# Design review: an antibody Fv against the VAMP7 Longin domain

The target was the Longin domain of human vesicle-associated membrane protein 7 (VAMP7).

Target sequence: VVARGTTILAKHAWCGGNFLEVTEQILAKIPSENNKLTYSHGNYLFHYICQDRIVYLCITDDDFERSRAFNFLNEIKKRFQTTYGSRAQTALPYAMNSEFSSVL

Starting heavy and light chains, each numbered sequentially: VH: QLQLQESGPGLVKPSETLTLTCTVSGGSIIDDDYYWVWIRQPPGKGLEWIGHIDDEGGTNYNPSLKSRVTVSVDTSKNQFSLKLNSVAATDTALYYCARGGFRADERGFGIWGQGTLVTVSS VL: QSALTQPASVSGSPGQSITISCTGTSSSDGGLNNVSWYQQHPGKAPELMIYKVSKRPSGVSDRFSGSKSGNTASLTISGLQAEDEADYYCSSEIIVDGTVFGGGTKLTVL

This is the structural model for those sequences.
Amino acid sequence: VVARGTTILAKHAWCGGNFLEVTEQILAKIPSENNKLTYSHGNYLFHYICQDRIVYLCITDDDFERSRAFNFLNEIKKRFQTTYGSRAQTALPYAMNSEFSSVL
Amino acid sequence: QLQLQESGPGLVKPSETLTLTCTVSGGSIIDDDYYWVWIRQPPGKGLEWIGHIDDEGGTNYNPSLKSRVTVSVDTSKNQFSLKLNSVAATDTALYYCARGGFRADERGFGIWGQGTLVTVSS
Amino acid sequence: QSALTQPASVSGSPGQSITISCTGTSSSDGGLNNVSWYQQHPGKAPELMIYKVSKRPSGVSDRFSGSKSGNTASLTISGLQAEDEADYYCSSEIIVDGTVFGGGTKLTVL
């Protein structure tokens, strides 16, 4: 998932399942400051990177190596920043989904 | 065997900064399976989570303490630290460090230090 | 985020079973996530007894069991022994806000 605040800009399942409700709770609560964290919910881990108020989030089971998850998010962040730059700051919900979901 | 040991001053004056260090032995502080935790317990009271830091340097803090708390890692010393600014008498407590786990079979705080008492008094 | 409510004290006789409750403030499961239970003897650090609601760490007696129903988690100690006399804390992982502990329960063995 790539989001600006609570507005989802693009999404694609990484490890299956759609945990949209928990993802929306996370997006509503996390601060806009640059950070990287992992939260647990049930048997799943929610990893995110926030950079310039854009959130890059993926969900894994609790046996998936965290370093691999963050390597994936860093790659997604680089590709998103290169493709969209400042457009992400003003885009409408899901505005980039058709273009970017195949990258995800 | 992994062990945790708290160190720091036993007495701190009001309005000053409390600094505590936890030394990790028998394992590496840089491990993506684990995160490193500070918890405190005022005398005769219950447990209060302060915050933690993970291997990516990400921090998460108790919302009630967030404005005064900093947790950091010194990888060269295999240590993590707590700074609590502007302390008051209500910060008098036994301070524990602990290890948390992300993996399914290591969830919860399975390893604790022995605790160090910090008294805030003039 | 949800505070966790535990009874202040419980008591039982040797050989009996007792249950300690831990209730979140939410009417849904949102207040209880990956519940853990800790035992603390006087002057000692807490010890993890149960994690992920019902799992026991290696070395913890099978007399200790955990469960959850709705917004209430429970720690059950069967075959109560004198050394079980201690303080017991539950914890929950609240998304974003971090770990919350219950107020603690003093178990007295009569």
């Amino acid at each position: 998932v790539v989001a600006r605040g609570t507005t989802i800009l693009a999404k694609h399942a990484w490890c299956g399942g759609n945990f949209l409700e928990v993802t929306e709770q996370i997006l509503a609560k996390i601060p806009s400051e640059n950070n990287k964290l992992t939260y647990s919910h049930g048997n799943y881990l929610f990893h995110y990177i926030c950079q310039d108020r854009i959130v890059y989030l993926c969900i894994t089971d609790d046996d998936f190596e965290r370093s691999r998850a963050f390597n994936f998010l860093n790659e997604i962040k680089k590709r998103f920043q290169t493709t969209y730059g400042s457009r992400a700051q003003t885009a409408l919900p899901y505005a980039m989904n058709s273009e970017f979901s195949s990258v995800l | 065997q992994l062990q945790l040991q708290e160190s720091g001053p036993g007495l701190v004056k009001p309005s000053e900064t409390l600094t505590l260090t936890c030394t990790v032995s028998g394992g590496s502080i840089i491990d993506d399976d684990y995160y490193w935790v500070w918890i405190r317990q005022p005398p005769g009271k219950g447990l209060e989570w302060i915050g933690h830091i993970d291997d990516e340097g990400g921090t998460n803090y108790n919302p009630s303490l967030k404005s005064r708390v900093t947790v950091s890692v010194d990888t060269s010393k295999n240590q993590f630290s707590l700074k609590l600014n502007s302390v008051a008498a209500t910060d008098t407590a036994l301070y524990y460090c602990a290890r948390g786990g992300f993996r399914a079979d290591e969830r919860g705080f399975g390893i604790w230090g022995q605790g160090t008492l910090v008294t805030v008094s003039s | 985020q949800s505070a966790l409510t535990q009874p202040a004290s419980v008591s039982g006789s040797p050989g009996q079973s007792i249950t300690i409750s831990c209730t979140g403030t939410s009417s849904s499961d949102g207040g209880l996530n990956n519940v853990s239970w800790y035992q603390q003897h006087p002057g000692k650090a807490p010890e993890l007894m149960i994690y992920k609601v019902s799992k026991r760490p290696s070395g913890v007696s099978d007399r200790f069991s955990g469960s959850k129903s709705g917004n209430t988690a429970s720690l059950t100690i069967s075959g109560l022994q004198a050394e079980d006399e201690a303080d017991y804390y539950c914890s929950s992982e609240i998304i974003v806000d971090g770990t919350v502990f219950g107020g603690g329960t003093k178990l007295t063995v009569l």

All structures and outcomes here were computed predictions, and none was measured in a laboratory.

## The heavy loops and CDR-L1 at target R66 and S40

The first variant, heavy D32E with heavy R103K, was predicted to bind more tightly than the start and became the best design so far. In CDR-H1, the longer E32 traded a hydrogen bond to the backbone of target R66 for one to the S67 side chain. In CDR-H3, K103 gave up the arginine's salt bridge to target D63, while neighbouring heavy A104 gained a backbone-to-backbone hydrogen bond with target D62.

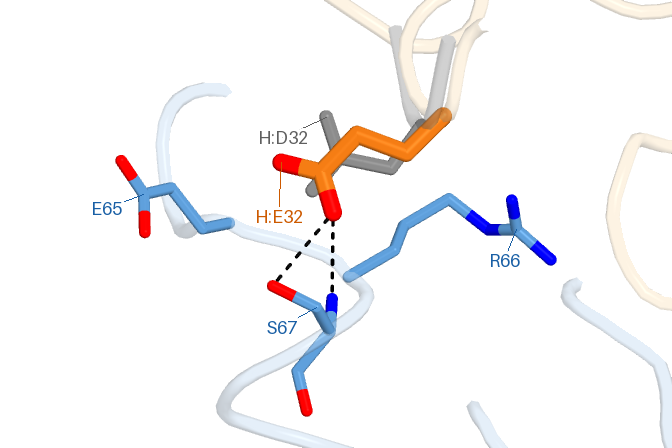
Heavy D32E, with the old side chain gray, the new one orange, and target E65, R66 and S67 blue. Dashes in these pictures mark polar contacts in a single prediction; the text goes by what most predictions agree on, which may be fewer bonds.

Heavy T59M, heavy F102D and light N33Q together made predicted binding far worse, and the binder could not be placed reliably. Heavy F102 had rested against target T38 and R66, light N33 had bonded to the backbone of target S40 and G42, and heavy T59 had been peripheral.

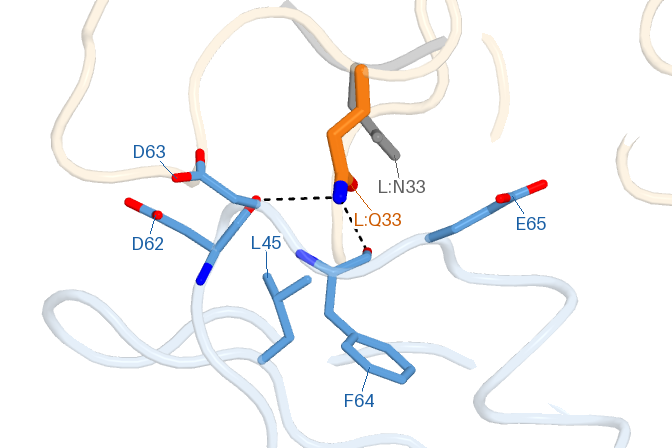
Light N33Q with target L45 and D62 to E65, the old binder laid onto the new pose.

Reverting one position with heavy E32D was predicted to weaken binding, which suggested that the glutamate had contributed to the first gain. The contacts did not explain why: aspartate kept the hydrogen bonds to target R66 and S67 and even avoided the like charge of E65.

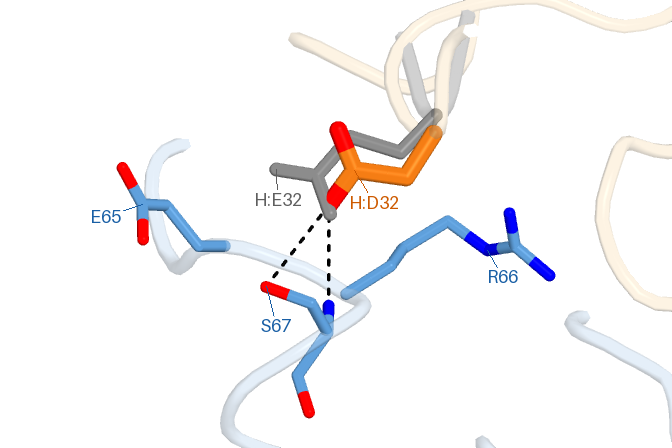
Heavy E32D beside target E65, R66 and S67.

A variant combining heavy E32D, heavy D54E and light N34H was also predicted to bind worse. Heavy E54, in CDR-H2, kept the salt bridge to target R66 and reached L37 and the T38 backbone. However, heavy D32 lost its bonds to target S67, light H34 only grazed target G42, and light N33 and K52 lost hydrogen bonds.

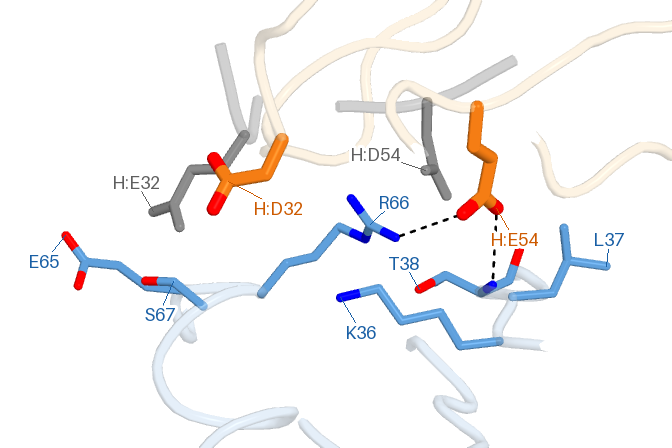
Heavy D54E and E32D with target K36 to T38 and E65 to S67.

With heavy E32Y, heavy G58N and light N34Y, the design was predicted to bind far more weakly, and no dependable pose emerged. Heavy E32 had bonded to target R66 and S67, whereas the other two residues had just brushed the surface. Each replacement was larger, so crowding was one possible cause.

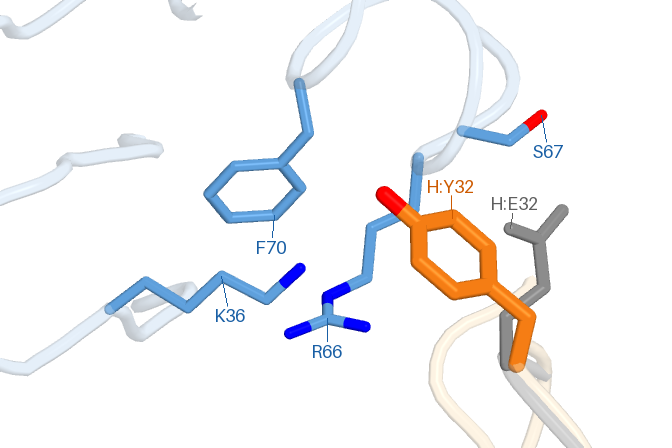
Heavy E32Y with target K36, R66, S67 and F70, the old binder laid onto the new pose.

## CDR-L3 and the surface around target Y39

Light N34Q, E93H and I95K gave weaker predicted binding. Light H93 preserved the hydrogen bond to target S40, and light Q34 added contacts with target S40 and G42. Light I95, though, had nestled against target V22, I26 and Y39, and lysine merely skimmed Y39, plausibly because a charge suited this hydrophobic patch poorly. Light D97 also lost its salt bridge to target K29.

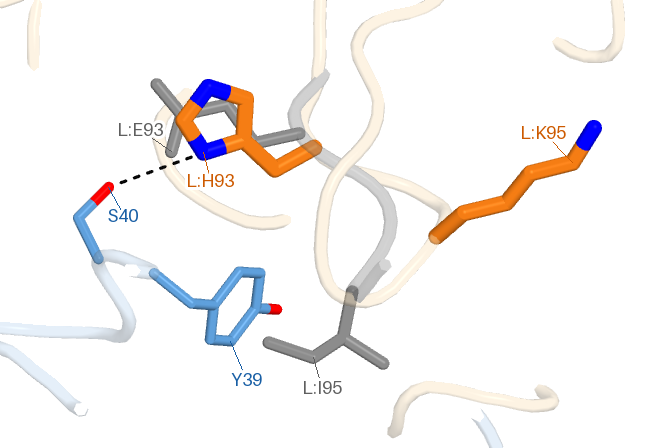
Light I95K and E93H with target Y39 and S40, the old binder laid onto the new pose.

Next came heavy R107Y with light N33Y and V96F, predicted to bind worse. Light F96 spread over more hydrophobic surface, reaching target L37, F46 and Y48, but the pose shifted. Both tyrosines replaced hydrogen bonding with packing alone, and target D62 lost its salt bridges from heavy R107 and light K52. The added packing apparently did not compensate.

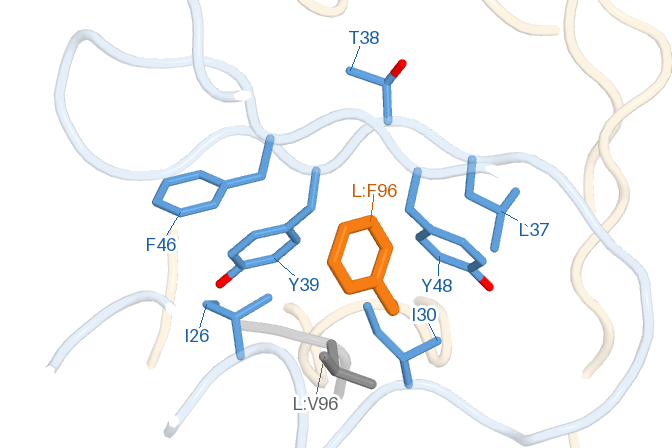
Light V96F among target I26, I30, L37, Y39, F46 and Y48.

## CDR-H2 and the surface around target K36

Heavy T59R left predicted binding about the same and was not kept. Like threonine, arginine made only glancing contact with target N35 and L37, and its charge found no partner.

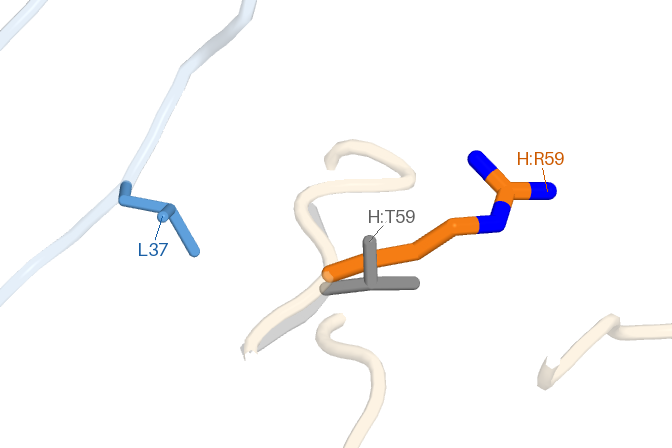
Heavy T59R near target L37.

The pair heavy E56W and R107T was predicted to bind more weakly. Tryptophan lay against target K36 and F70 but could not replace the glutamate's salt bridge to K36. The short threonine lost the arginine's hold on target D62 and the G42 backbone. Either missing charge pair could have mattered.

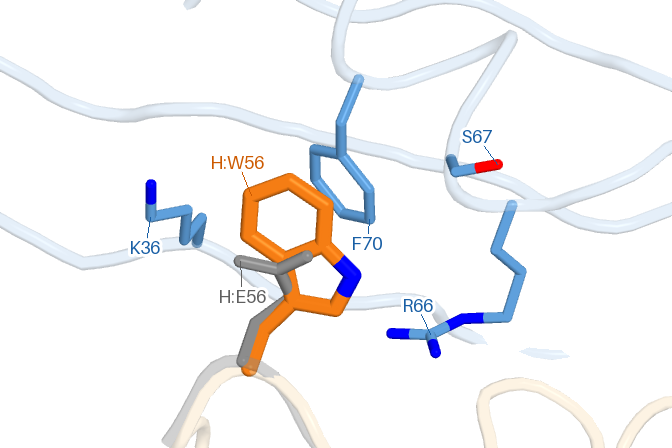
Heavy E56W with target K36, R66, S67 and F70.

## The light loops and target D62

Light T99V made no appreciable difference to predicted binding and was set aside. Neither residue engaged the target steadily from this CDR-L3 position, and the loss of light N33's bond to the target S40 backbone appeared to cost little.

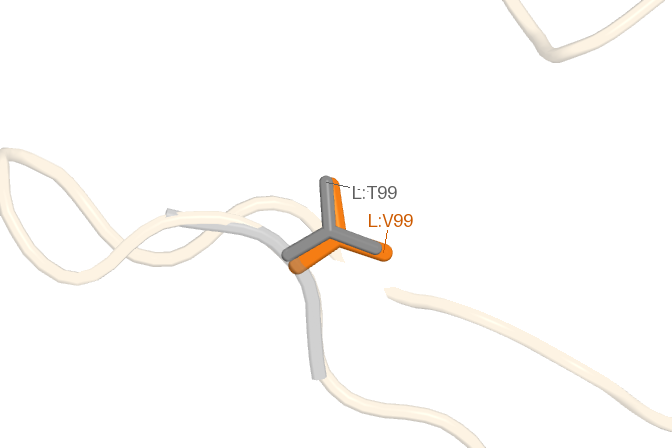
Light T99V, with no target residue close enough to draw.

Heavy E32D with light K52G and E93R was predicted to bind worse. Glycine removed the CDR-L2 lysine's links to target N43 and D62, light R93 lost the hydrogen bond to target S40, and heavy D32 no longer bonded to target S67. Heavy R107 also released target D62, so the polar losses spanned both chains.

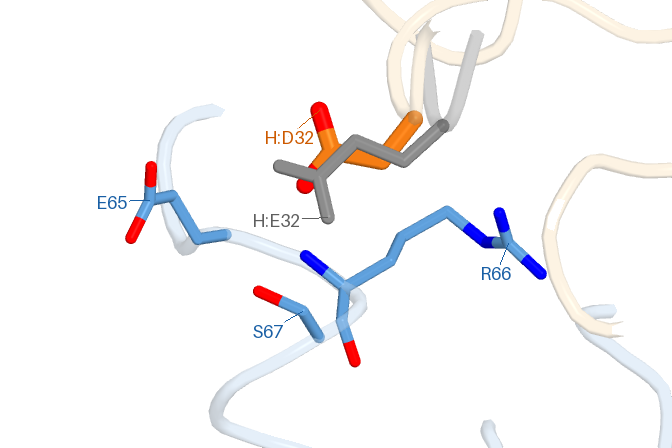
Heavy E32D facing target E65, R66 and S67.

## CDR-H3 and the tip of CDR-L3

Predicted binding held level with heavy F102Y, heavy A104G and light D97L, and none was carried forward. Tyrosine preserved the ring's contact with target T38 and R66, and glycine kept the backbone bond to target D62. Light L97 gave up the salt bridge to target K29, which seemed dispensable in this combination.

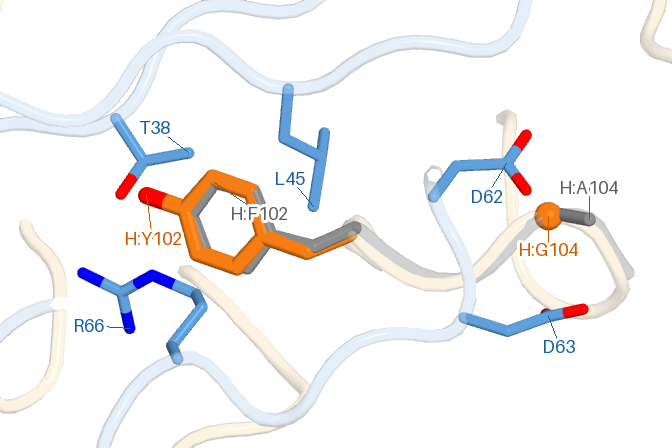
Heavy F102Y and A104G with target T38, L45, D62, D63 and R66.

Heavy F102K alone was predicted to bind far more weakly, leaving the binder's placement uncertain. A flexible, positive side chain had replaced the ring that lay against target T38 and R66. Together with the aspartate and tyrosine variants, this suggested that the site needed an uncharged, probably aromatic, surface.

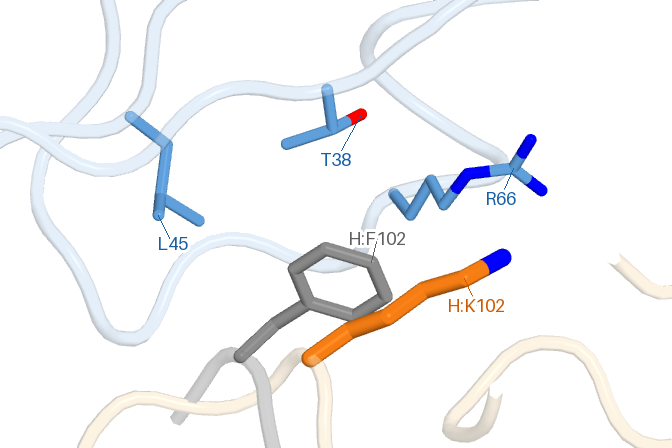
Heavy F102K with target T38, L45 and R66.

The single mutation light V96D weakened predicted binding. Valine had fitted against target I26, K29, I30 and Y39, while aspartate instead touched P31 and hydrogen-bonded to Y48. The salt bridges of light D97 and heavy R107 also disappeared. A carboxylate was probably a poor match for this largely nonpolar surface.

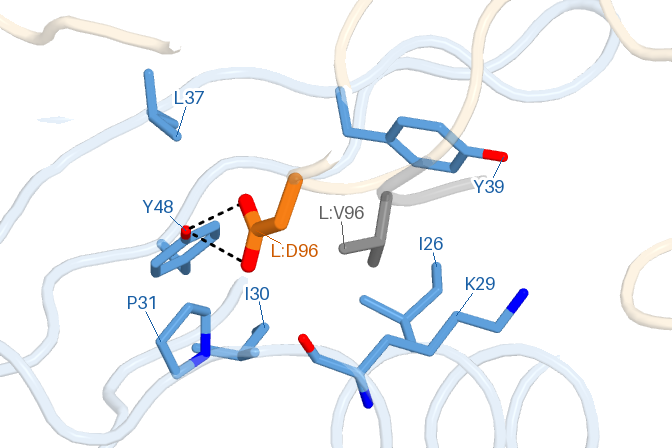
Light V96D among target I26, K29, I30, P31, Y39 and Y48.

Heavy A104S was predicted to bind slightly more tightly and became the best design so far. Serine retained the backbone bond with target D62 and added one to D63. The new bond came from the serine's own backbone, so the benefit may have reflected a small adjustment of the loop.

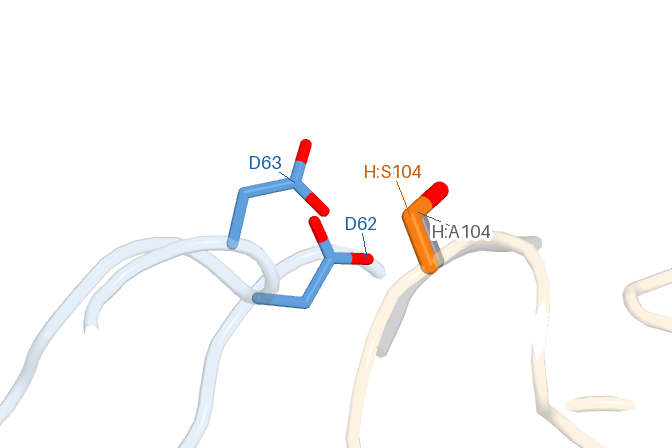
Heavy A104S beside target D62 and D63.

## CDR-H2 and CDR-L3 around target K29

On that background, heavy E56Y, heavy G58F and light V96D produced far worse predicted binding. Both new rings leaned on target K36, but its salt bridge to heavy position 56 was gone. Light D96 again lost the packing with target I26, I30 and Y39, and light D97 lost its bridge to target K29. Light V96D had been unfavorable alone, although its share here was unresolved.

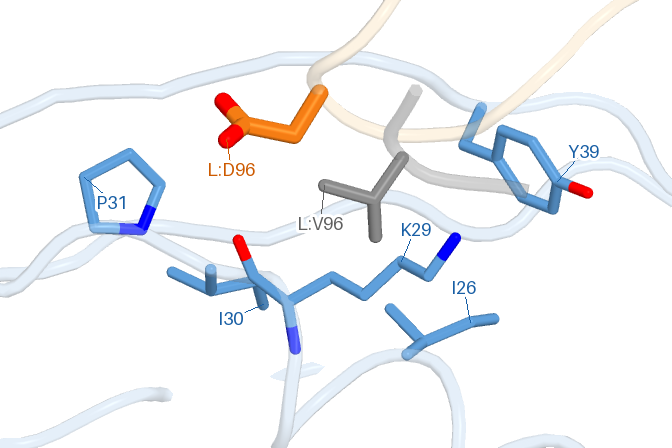
Light V96D with target I26, K29, I30, P31 and Y39.

The variant with heavy D54E, heavy N60D and light V96I was predicted to bind slightly better, and all three mutations were kept. Heavy E54 again reached target L37 and the T38 backbone while holding R66. Heavy D60 turned a marginal position into a salt bridge with target K29. Light I96 exchanged the valine's packing for a backbone hydrogen bond to that same lysine. Elsewhere, some hydrogen bonds to target S40 and D62 were lost, and no single mutation could be credited with the net gain.

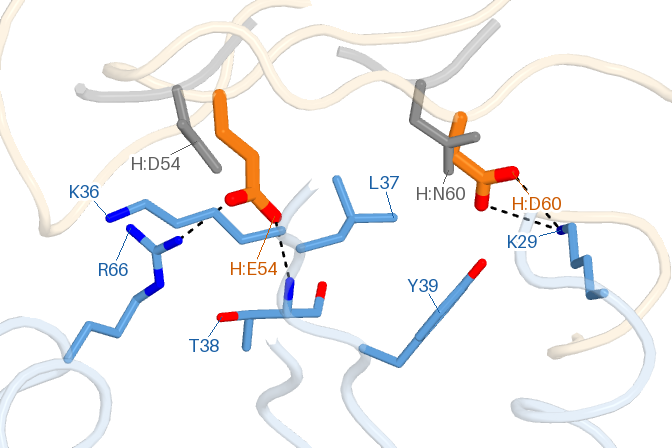
Heavy D54E and N60D with target K29, K36 to Y39 and R66.

Light E93Y was predicted to bind about as well as the best design so far and was not adopted. It swapped a hydrogen bond to target S40 for packing against Y39. Heavy S104 regained its backbone bond with target D62 while light N33 lost contacts with target H41 and G42, in what seemed an even trade.

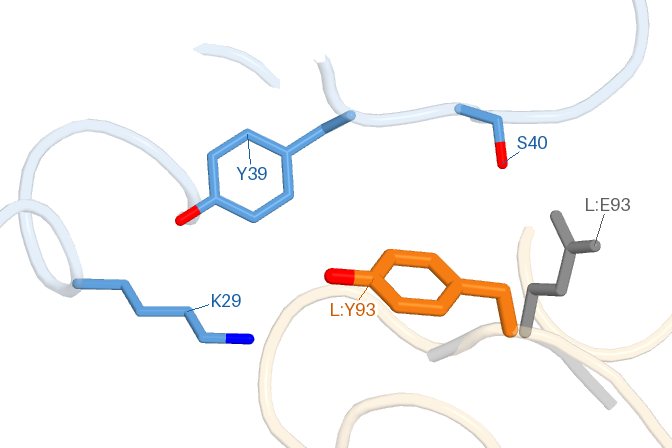
Light E93Y near target K29, Y39 and S40.

## The interface as a whole

The best design overall carried heavy D32E, D54E, N60D, R103K and A104S, plus light V96I. It was predicted to bind far more tightly than the start, with moderate confidence in the modelled interface.

Final sequences: VH: QLQLQESGPGLVKPSETLTLTCTVSGGSIIDEDYYWVWIRQPPGKGLEWIGHIEDEGGTDYNPSLKSRVTVSVDTSKNQFSLKLNSVAATDTALYYCARGGFKSDERGFGIWGQGTLVTVSS VL: QSALTQPASVSGSPGQSITISCTGTSSSDGGLNNVSWYQQHPGKAPELMIYKVSKRPSGVSDRFSGSKSGNTASLTISGLQAEDEADYYCSSEIIIDGTVFGGGTKLTVL

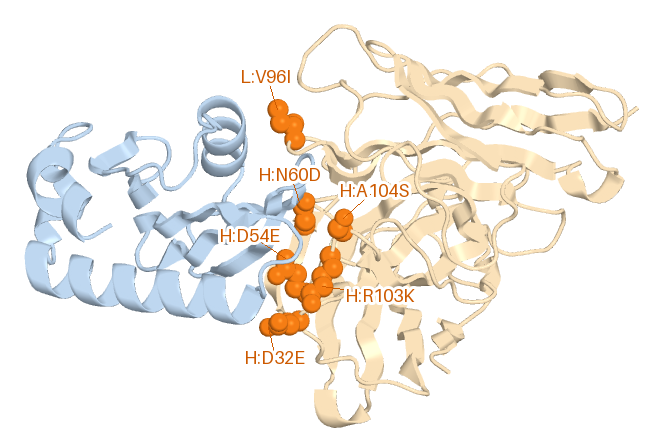
The final complex, with the target pale blue, the binder pale orange and side chains that differ from the start as orange spheres.

The predictions favored an aromatic ring at heavy 102 against target T38, L45 and R66, and aliphatic residues at light 95 and 96 near target I26 and Y39. Around these they favored complementary charges: acids at heavy 54 and 55 for target R66, at heavy 56 for target K36 and at heavy 60 for target K29, with heavy R107 and light K52 facing target D62. Glutamate was preferred to aspartate at heavy 32, and serine slightly to alanine at heavy 104. Asparagines at light 33 and 34 supplied hydrogen bonds to the target G42 backbone, while heavy 59 and light 93 and 99 each tolerated a substitution.

The predictions argued most clearly against charge at heavy 102 and aspartate at light 96. On the weaker evidence of combined mutations, they also disfavored lysine at light 95 and giving up the salt bridges to target K36 or D62 for bulkier packing.